The binder covered a largely helical face of RelE, an addiction module toxin from Bacillales. This surface combined exposed aromatic side chains with an acidic stretch, and had a short strand and a proline-bearing loop along one edge. All structures and binding outcomes here were predicted, with no affinity measurements behind them.

Target sequence: MSKQKYESEFHPKFFDTLDDATDHMTEEEFSMFYELFEHERKILEKNPYNNSRECKYGILREKGFRTMTFHSKLPKNGTGDMRIIFEVNEETKIVFYFAVGKRINERPRPADDIYSKAENMLKESQWNNN

Starting binder sequence: NDDDDEDEELVRFYARELVERADNASEGELSRLAMEALKAIGGSKRFWKRLKKVFDPVMAKVIERQRAQ

A model of the two together, with the target as the first chain:
Amino acid sequence: MSKQKYESEFHPKFFDTLDDATDHMTEEEFSMFYELFEHERKILEKNPYNNSRECKYGILREKGFRTMTFHSKLPKNGTGDMRIIFEVNEETKIVFYFAVGKRINERPRPADDIYSKAENMLKESQWNNN
Amino acid sequence: NDDDDEDEELVRFYARELVERADNASEGELSRLAMEALKAIGGSKRFWKRLKKVFDPVMAKVIERQRAQ
């Protein structure tokens, strides 16, 4: 049995990634996406590790970020098209949501891929925090 | 649709809250408020887009204020 153990916090640019991921959606598509996203977010608040994985490469891996796959619409077909990129602070029990968006699994990785966007956000934060 | 009128009031409420907190809120506080607003309007895209038009410049001011310190 899981208890809700974690609170949620959001990077200031998280909502920009949300908009980028959903700009093409109709009202009905957005509402469905939001319901699915909120469902996953509540799961993460109960256990941020059970249905997620560590990021495998680059600065996201180095900084200890995690990623969770989910579907933007019903019915669920194939592999989920979306990712939530986040980190967990165990001292404060906070799930920190960094970015959300579509995985574009092409080579070379396009700038619109959610991992590319998250990496850019990290580089900007480090520069600004100089 | 009558539900749209209630969401309209919520959008106005949260837009006012965002503006009123601009001088004193942290980035984190505004982000929490924005998520609270998105939940309150039931994930309505058109109302979220209206809130985001207020959120973006307010967040930009907060970020600039904090980076200037």

The binder's second and third helices lay against the target's Phe10, Pro12, Phe15, Phe30 and Tyr34. Nearby were the target's acidic Asp16, Asp19 and Asp23 and, on a neighbouring helix, Glu38 and Arg41. Every change below was made in the binder, starting from the best design so far.

## Candidate 1: positions 31, 46 and 48

Ser31Phe, Arg46Lys and Trp48Arg together scored far below the starting design, which was kept. Ser31 had hydrogen-bonded to the backbone of target Phe10, Arg46 had contacted target Glu27, and Trp48 had met target Phe15 and Asp19. The candidate could not be placed reliably on the target, so no single change could be blamed.

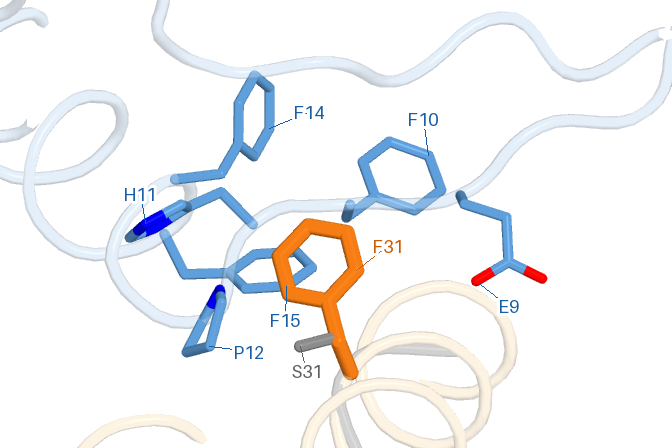
Ser31Phe is laid onto the earlier pose near target Phe10 and Phe15, with the old side chain gray, the new one orange and target residues blue. Only one of the repeated predictions is pictured each time, with dashes for its possible hydrogen bonds; some don't hold up in repeat predictions, and the text doesn't count them.

## Candidate 2: position 39

Lys39Glu came out ahead in the prediction and was carried forward. In the second helix, lysine had placed a positive charge near target Arg41. Glutamate turned that repulsion into a salt bridge, which apparently outweighed its own proximity to the negative target Glu38.

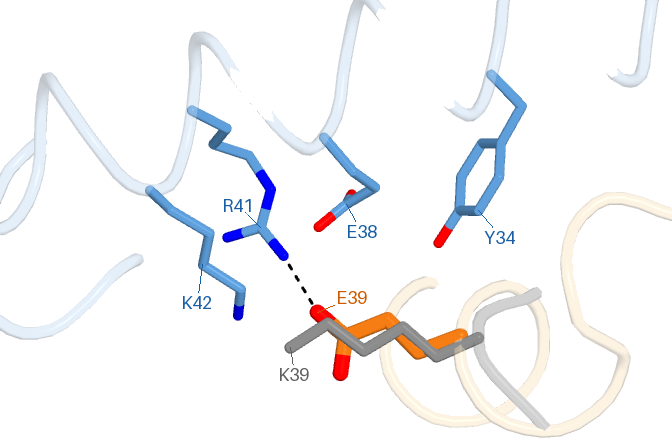
Lys39Glu is shown with target Tyr34, Glu38, Arg41 and Lys42.

## Candidate 3: positions 27, 39 and 43

Glu27Leu, Glu39Gln and Gly43Arg fell far behind the best design so far and were dropped. Leu27 met target Trp127 instead of Pro12, and Arg43, in the loop between the contacting helices, rested on target Ser31. Gln39 hydrogen-bonded to target Glu38 but gave up the Arg41 salt bridge, one plausible cost among several.

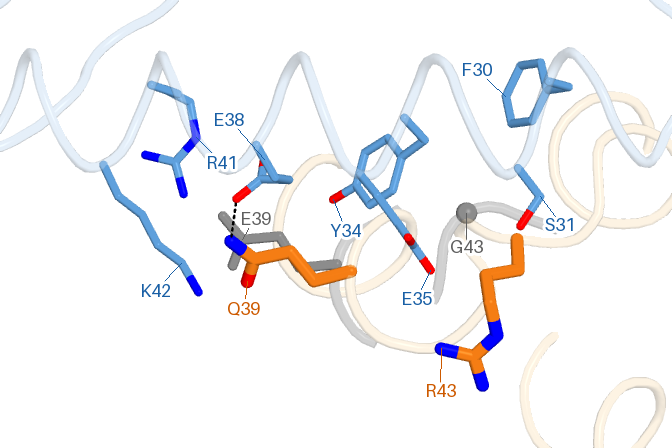
Glu39Gln and Gly43Arg are shown with target Ser31, Tyr34, Glu38 and Arg41.

## Candidate 4: position 42

Gly42Asp scored far below the best design so far and was rejected. The loop glycine had only grazed target Tyr34, and aspartate found no lasting partner, so contacts explained little. The loop may have needed a backbone shape that glycine adopts more easily.

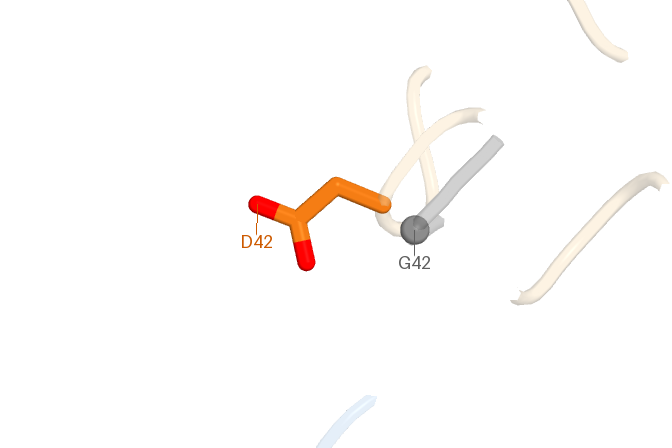
Gly42Asp is shown with no target residue close enough to draw.

## Candidate 5: position 52

With Lys52Ser, the design came out far behind in the prediction and was discarded. From the third helix, lysine had lain against target Phe15 and formed salt bridges with Asp16 and Asp19. Serine lacks both the reach and the charge, which probably explained why no dependable binding arrangement emerged.

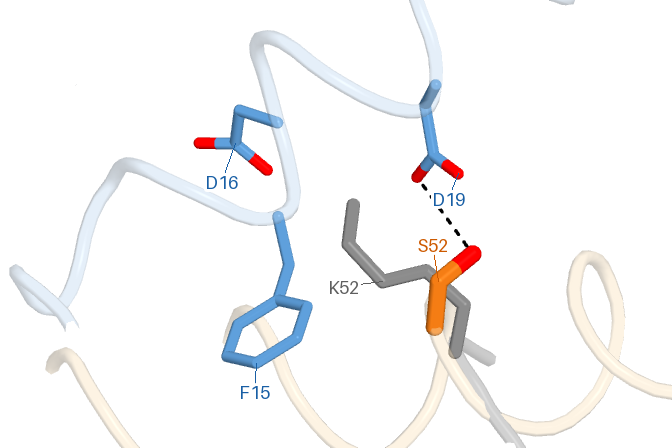
Lys52Ser is shown with target Phe15, Asp16 and Asp19.

## Candidate 6: position 67

Arg67Glu scored level with the best design so far and was not adopted. Near the binder's C-terminus, arginine had only brushed target Asn128, and glutamate made no persistent contact. Charge seemed to matter little this far out.

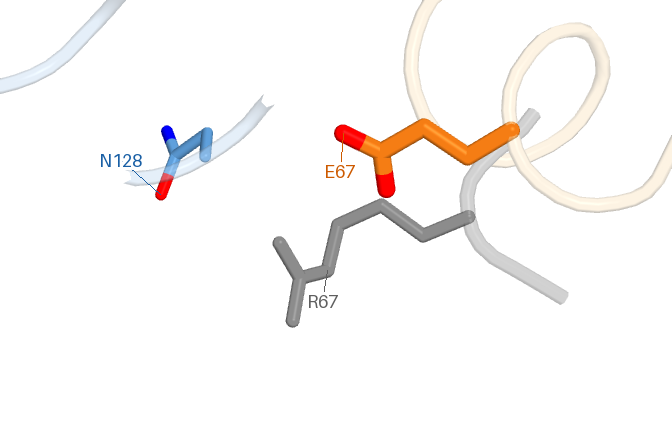
Arg67Glu is shown with target Asn128.

## Candidate 7: position 45

Lys45Arg came out behind in the prediction, so lysine stayed. Early in the third helix, it had hydrogen-bonded to the backbone of target Thr22, Asp23 and Met25. Arginine lost the Thr22 bond but added a salt bridge to Asp23 and still lay against Phe30. Its broad, flat tip may have fitted this pocket less comfortably.

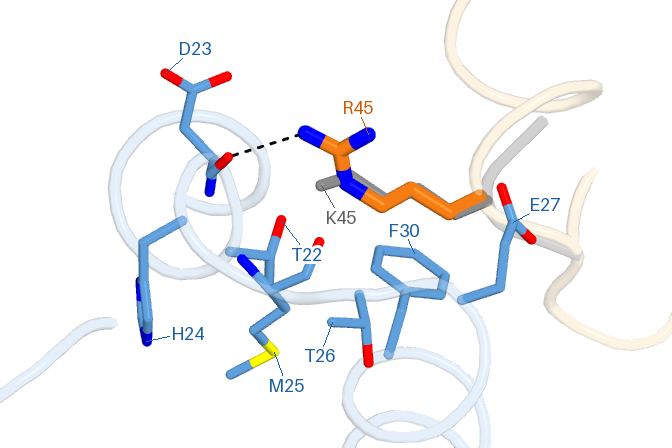
Lys45Arg is shown with target Thr22, Asp23, Met25 and Phe30.

## Candidate 8: positions 34, 48 and 55

Ala34Met, Trp48Phe and Phe55Tyr together scored above the best design so far, and all were kept. Met34 touched target Phe15, as alanine had. Phe48 lost tryptophan's hydrogen bond to target Asp19 but nestled among Phe15, Leu18, Asp19 and Phe30. Tyr55 stayed against target Phe15 and added a hydrogen bond to the Pro12 backbone. A better fit around Phe15 was a plausible cause, though the credit could not be divided.

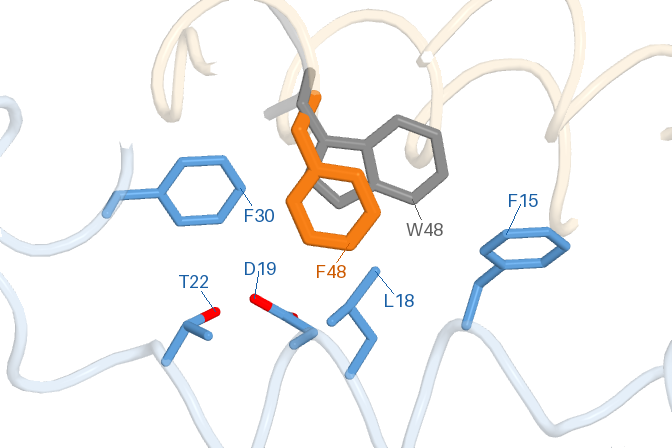
Trp48Phe is shown with target Phe15, Leu18, Asp19 and Phe30.

## Candidate 9: position 55

Tyr55Lys landed far behind in the prediction, and tyrosine remained. Lysine lost both the hydrogen bond to target Pro12 and the ring packing against Phe15, and scarcely reached Asp16. The position appeared to need an aromatic surface more than a positive charge.

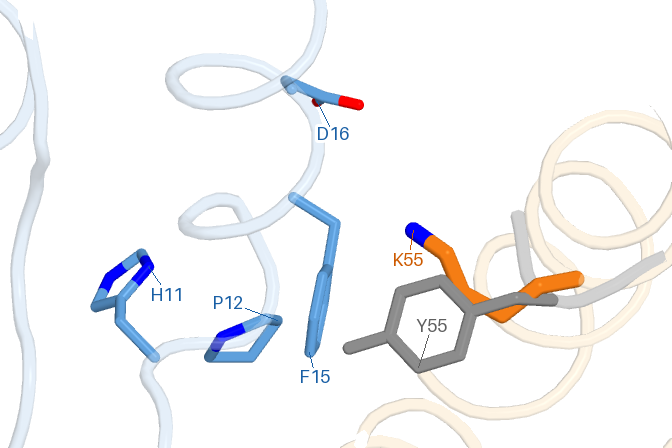
Tyr55Lys is shown with target Pro12, Phe15 and Asp16.

## Candidate 10: position 38

Leu38Val came out about even with the best design so far, which was retained. The shorter side chain, in the second helix, still met target Tyr34 but no longer Phe15, and binder Glu39 lost a backbone hydrogen bond to Tyr34. A smaller hydrophobic residue seemed sufficient here.

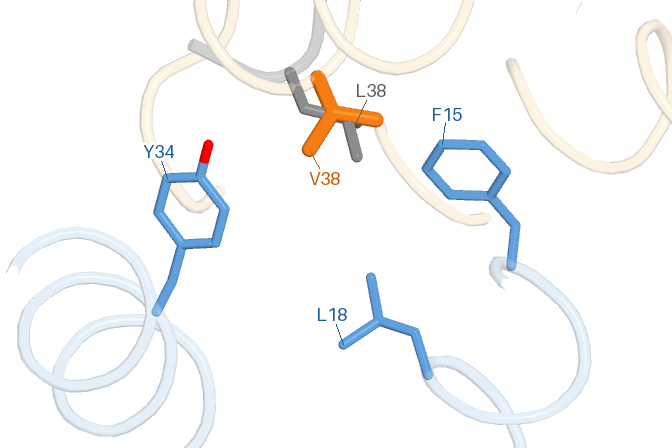
Leu38Val is shown with target Phe15, Leu18 and Tyr34.

## Candidate 11: positions 28, 45 and 50

Gly28Val, Lys45Leu and Arg50Glu scored about the same as the best design so far and were not kept. Val28 gained contact with target Glu9, while position 50 stayed clear of the target. Leu45 lost lysine's side-chain hydrogen bonds but preserved the Phe30 contact and its own backbone bond to target Glu27. Unless the other changes compensated, the lost bonds were dispensable, suggesting that Arg45 had suffered from its shape instead.

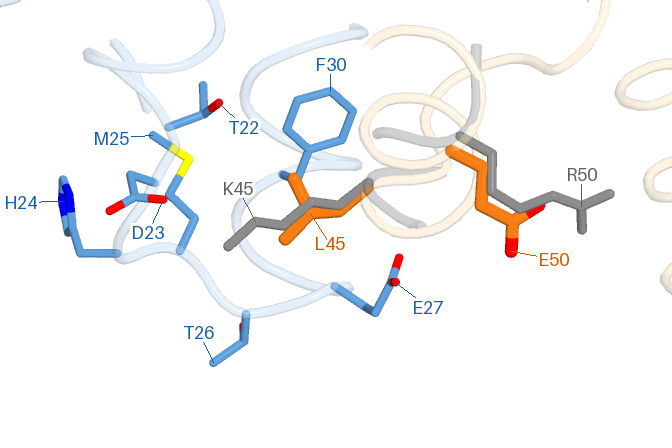
Lys45Leu and Arg50Glu are shown with target Thr22, Asp23, Glu27 and Phe30.

## Candidate 12: position 27

Glu27Pro came out level in the prediction, and glutamate was left in place. Proline gave up the contact with target Pro12, which evidently contributed little. It is also often tolerated near the beginning of a helix, where this residue sat.

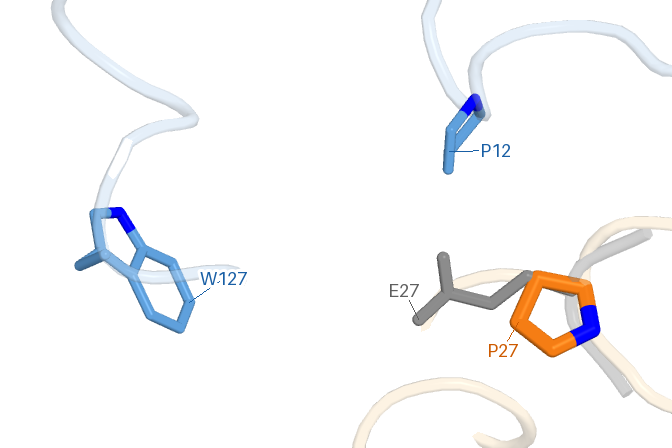
Glu27Pro is shown with target Pro12 and Trp127.

## Candidate 13: position 59

Met59Leu scored on a par with the best design so far and was set aside. Both side chains reached from the third helix to target Pro12. Some contacts elsewhere lapsed, including that of binder Phe48 with target Phe15, but either hydrophobic residue seemed adequate.

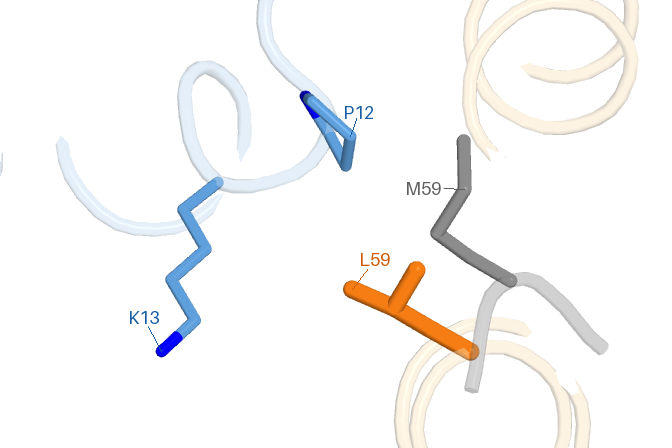
Met59Leu is shown with target Pro12 and Lys13.

## Candidate 14: positions 28, 48 and 63

Gly28Thr, Phe48Ile and Ile63Ala scored far below the best design so far and were abandoned. Thr28 touched target Glu9, while Ala63 lost isoleucine's contact with target Pro12. Ile48 held on to target Phe30 but lost Phe15, Leu18 and Asp19. An underfilled hydrophobic patch was a likely cause, although that change was not tested alone.

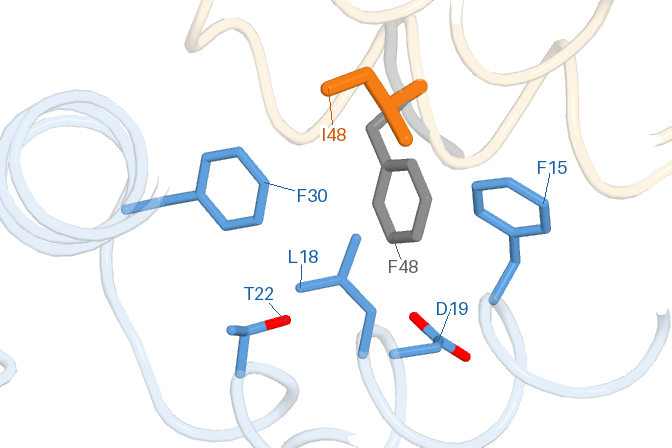
Phe48Ile is shown with target Phe15, Leu18, Asp19 and Phe30.

## Candidate 15: position 35

Met35Asp came out behind in the prediction and was rejected. From the second helix, methionine had spanned target Phe10, Phe15 and Arg41. Aspartate lost Phe15, sat near the similarly charged target Glu38, and paired with Arg41 while binder Glu39 lost its own bridge there. It seemingly sacrificed hydrophobic packing merely to relocate a salt bridge.

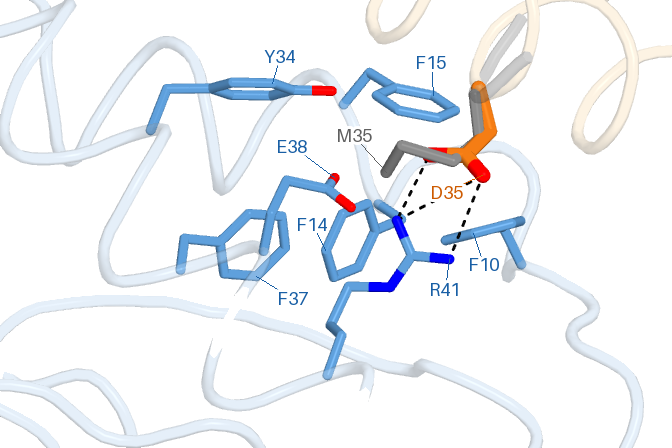
Met35Asp is shown with target Phe10, Phe15, Glu38 and Arg41.

## Candidate 16: positions 46, 56 and 63

Arg46Lys, Asp56Asn and Ile63Met scored even with the best design so far, which stood. Lys46 preserved the backbone hydrogen bond to target Glu27, and Met63 still met target Pro12. Asn56 replaced a repulsion from target Asp16 with a hydrogen bond, though binder Lys52 lost its packing there. The result suggested that Arg46Lys had not been the main problem in candidate 1.

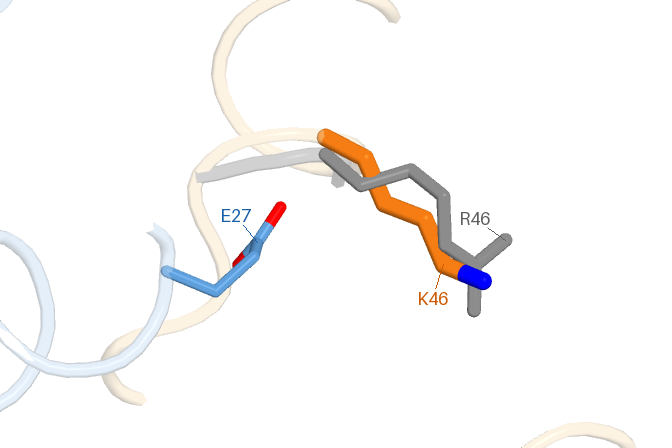
Arg46Lys is shown with target Glu27.

## Candidate 17: position 43

Gly43Gln scored below the best design so far and was dropped. Glycine had only skimmed the target, whereas glutamine hydrogen-bonded to target Ser31 and rested on Tyr34. Binder Glu39, however, lost its backbone bond to Tyr34. As perhaps with Arg43 earlier, a side chain here may have strained or displaced the loop.

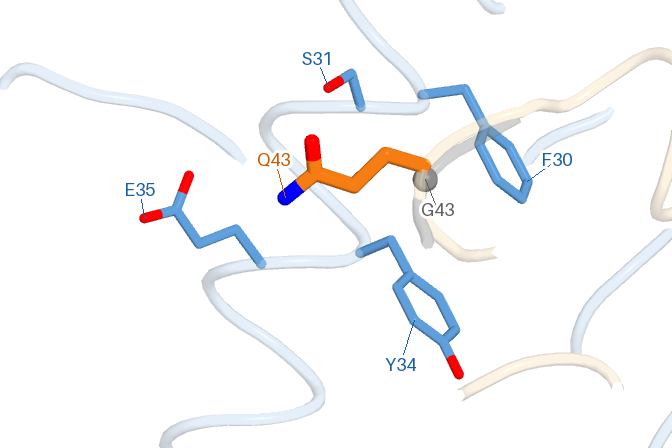
Gly43Gln is shown with target Phe30, Ser31 and Tyr34.

## Candidate 18: positions 24, 39 and 48

Asn24Arg, Glu39Lys and Phe48Trp came out far behind in the prediction and were discarded. Loop position 24 stayed away from the target. Lys39 lost the salt bridges to target Arg41 and Lys42 and restored the repulsion, while Trp48 kept its hydrophobic partners but lost target Asp19. Given candidate 2, the charge reversal probably contributed.

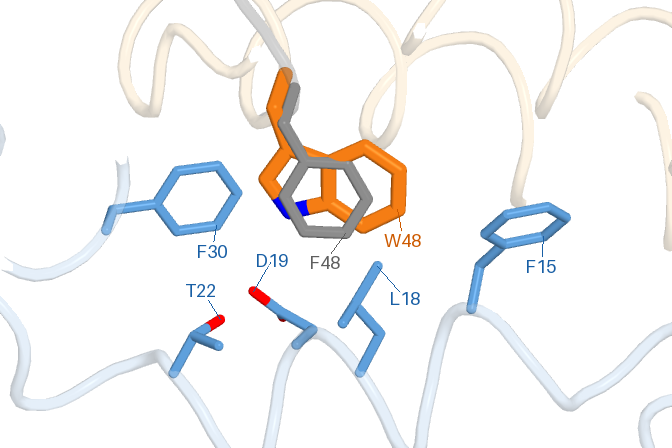
Phe48Trp is shown with target Phe15, Leu18, Asp19 and Phe30.

## Candidate 19: position 31

Ser31Ala scored above the best design so far and was adopted. Alanine gave up the hydrogen bond to the backbone of target Phe10 but remained against that residue. The contacts did not explain the gain, although alanine stabilizes helices better than serine and is easier to bury.

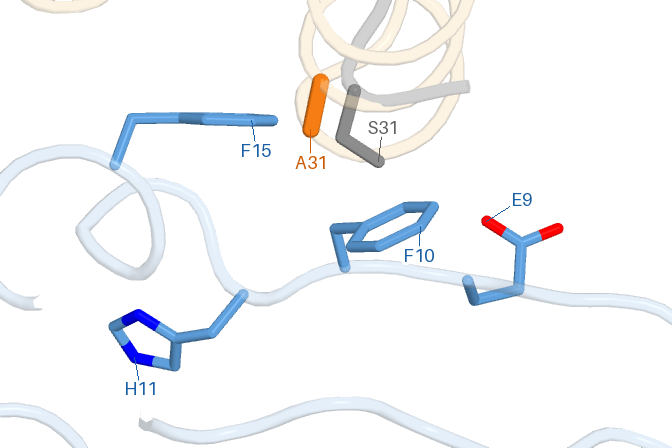
Ser31Ala is shown with target Glu9, Phe10, His11 and Phe15.

## The final design

Candidate 19 was the best design overall, carrying Ser31Ala, Ala34Met, Lys39Glu, Trp48Phe and Phe55Tyr. It came out far ahead of the start in the prediction, with a confidently modelled interface.

Final binder sequence: NDDDDEDEELVRFYARELVERADNASEGELARLMMEALEAIGGSKRFFKRLKKVYDPVMAKVIERQRAQ

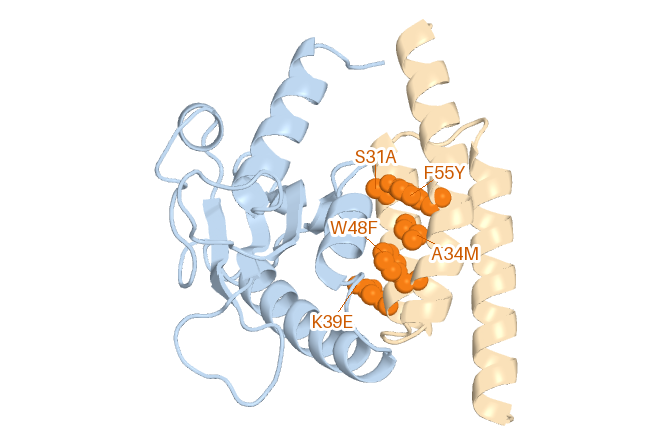
The final complex is shown with the target pale blue, the binder pale orange and side chains that differ from the start as orange spheres.

## What the target wanted

The predictions favored a hydrophobic centre around target Phe15, supplied by binder Met34, Met35, Leu38, Phe48 and Tyr55. Aromatic rings suited positions 48 and 55, although Met34, Phe48 and Tyr55 were only introduced as a group. Small, nonpolar Ala31 suited the approach to target Phe10, and positions 38 and 59 tolerated other aliphatic residues.

Around this centre, the predictions favored complementary charges: binder Lys52 against target Asp16 and Asp19, and binder Glu39 against target Arg41. They disfavored shortening Lys52 to serine, placing charge at 35 or 55, putting arginine at 45, and replacing the loop glycines at 42 and 43. Added hydrogen bonds or salt bridges did not reliably improve predicted binding, particularly when they came at the expense of hydrophobic packing or the fit of the loop.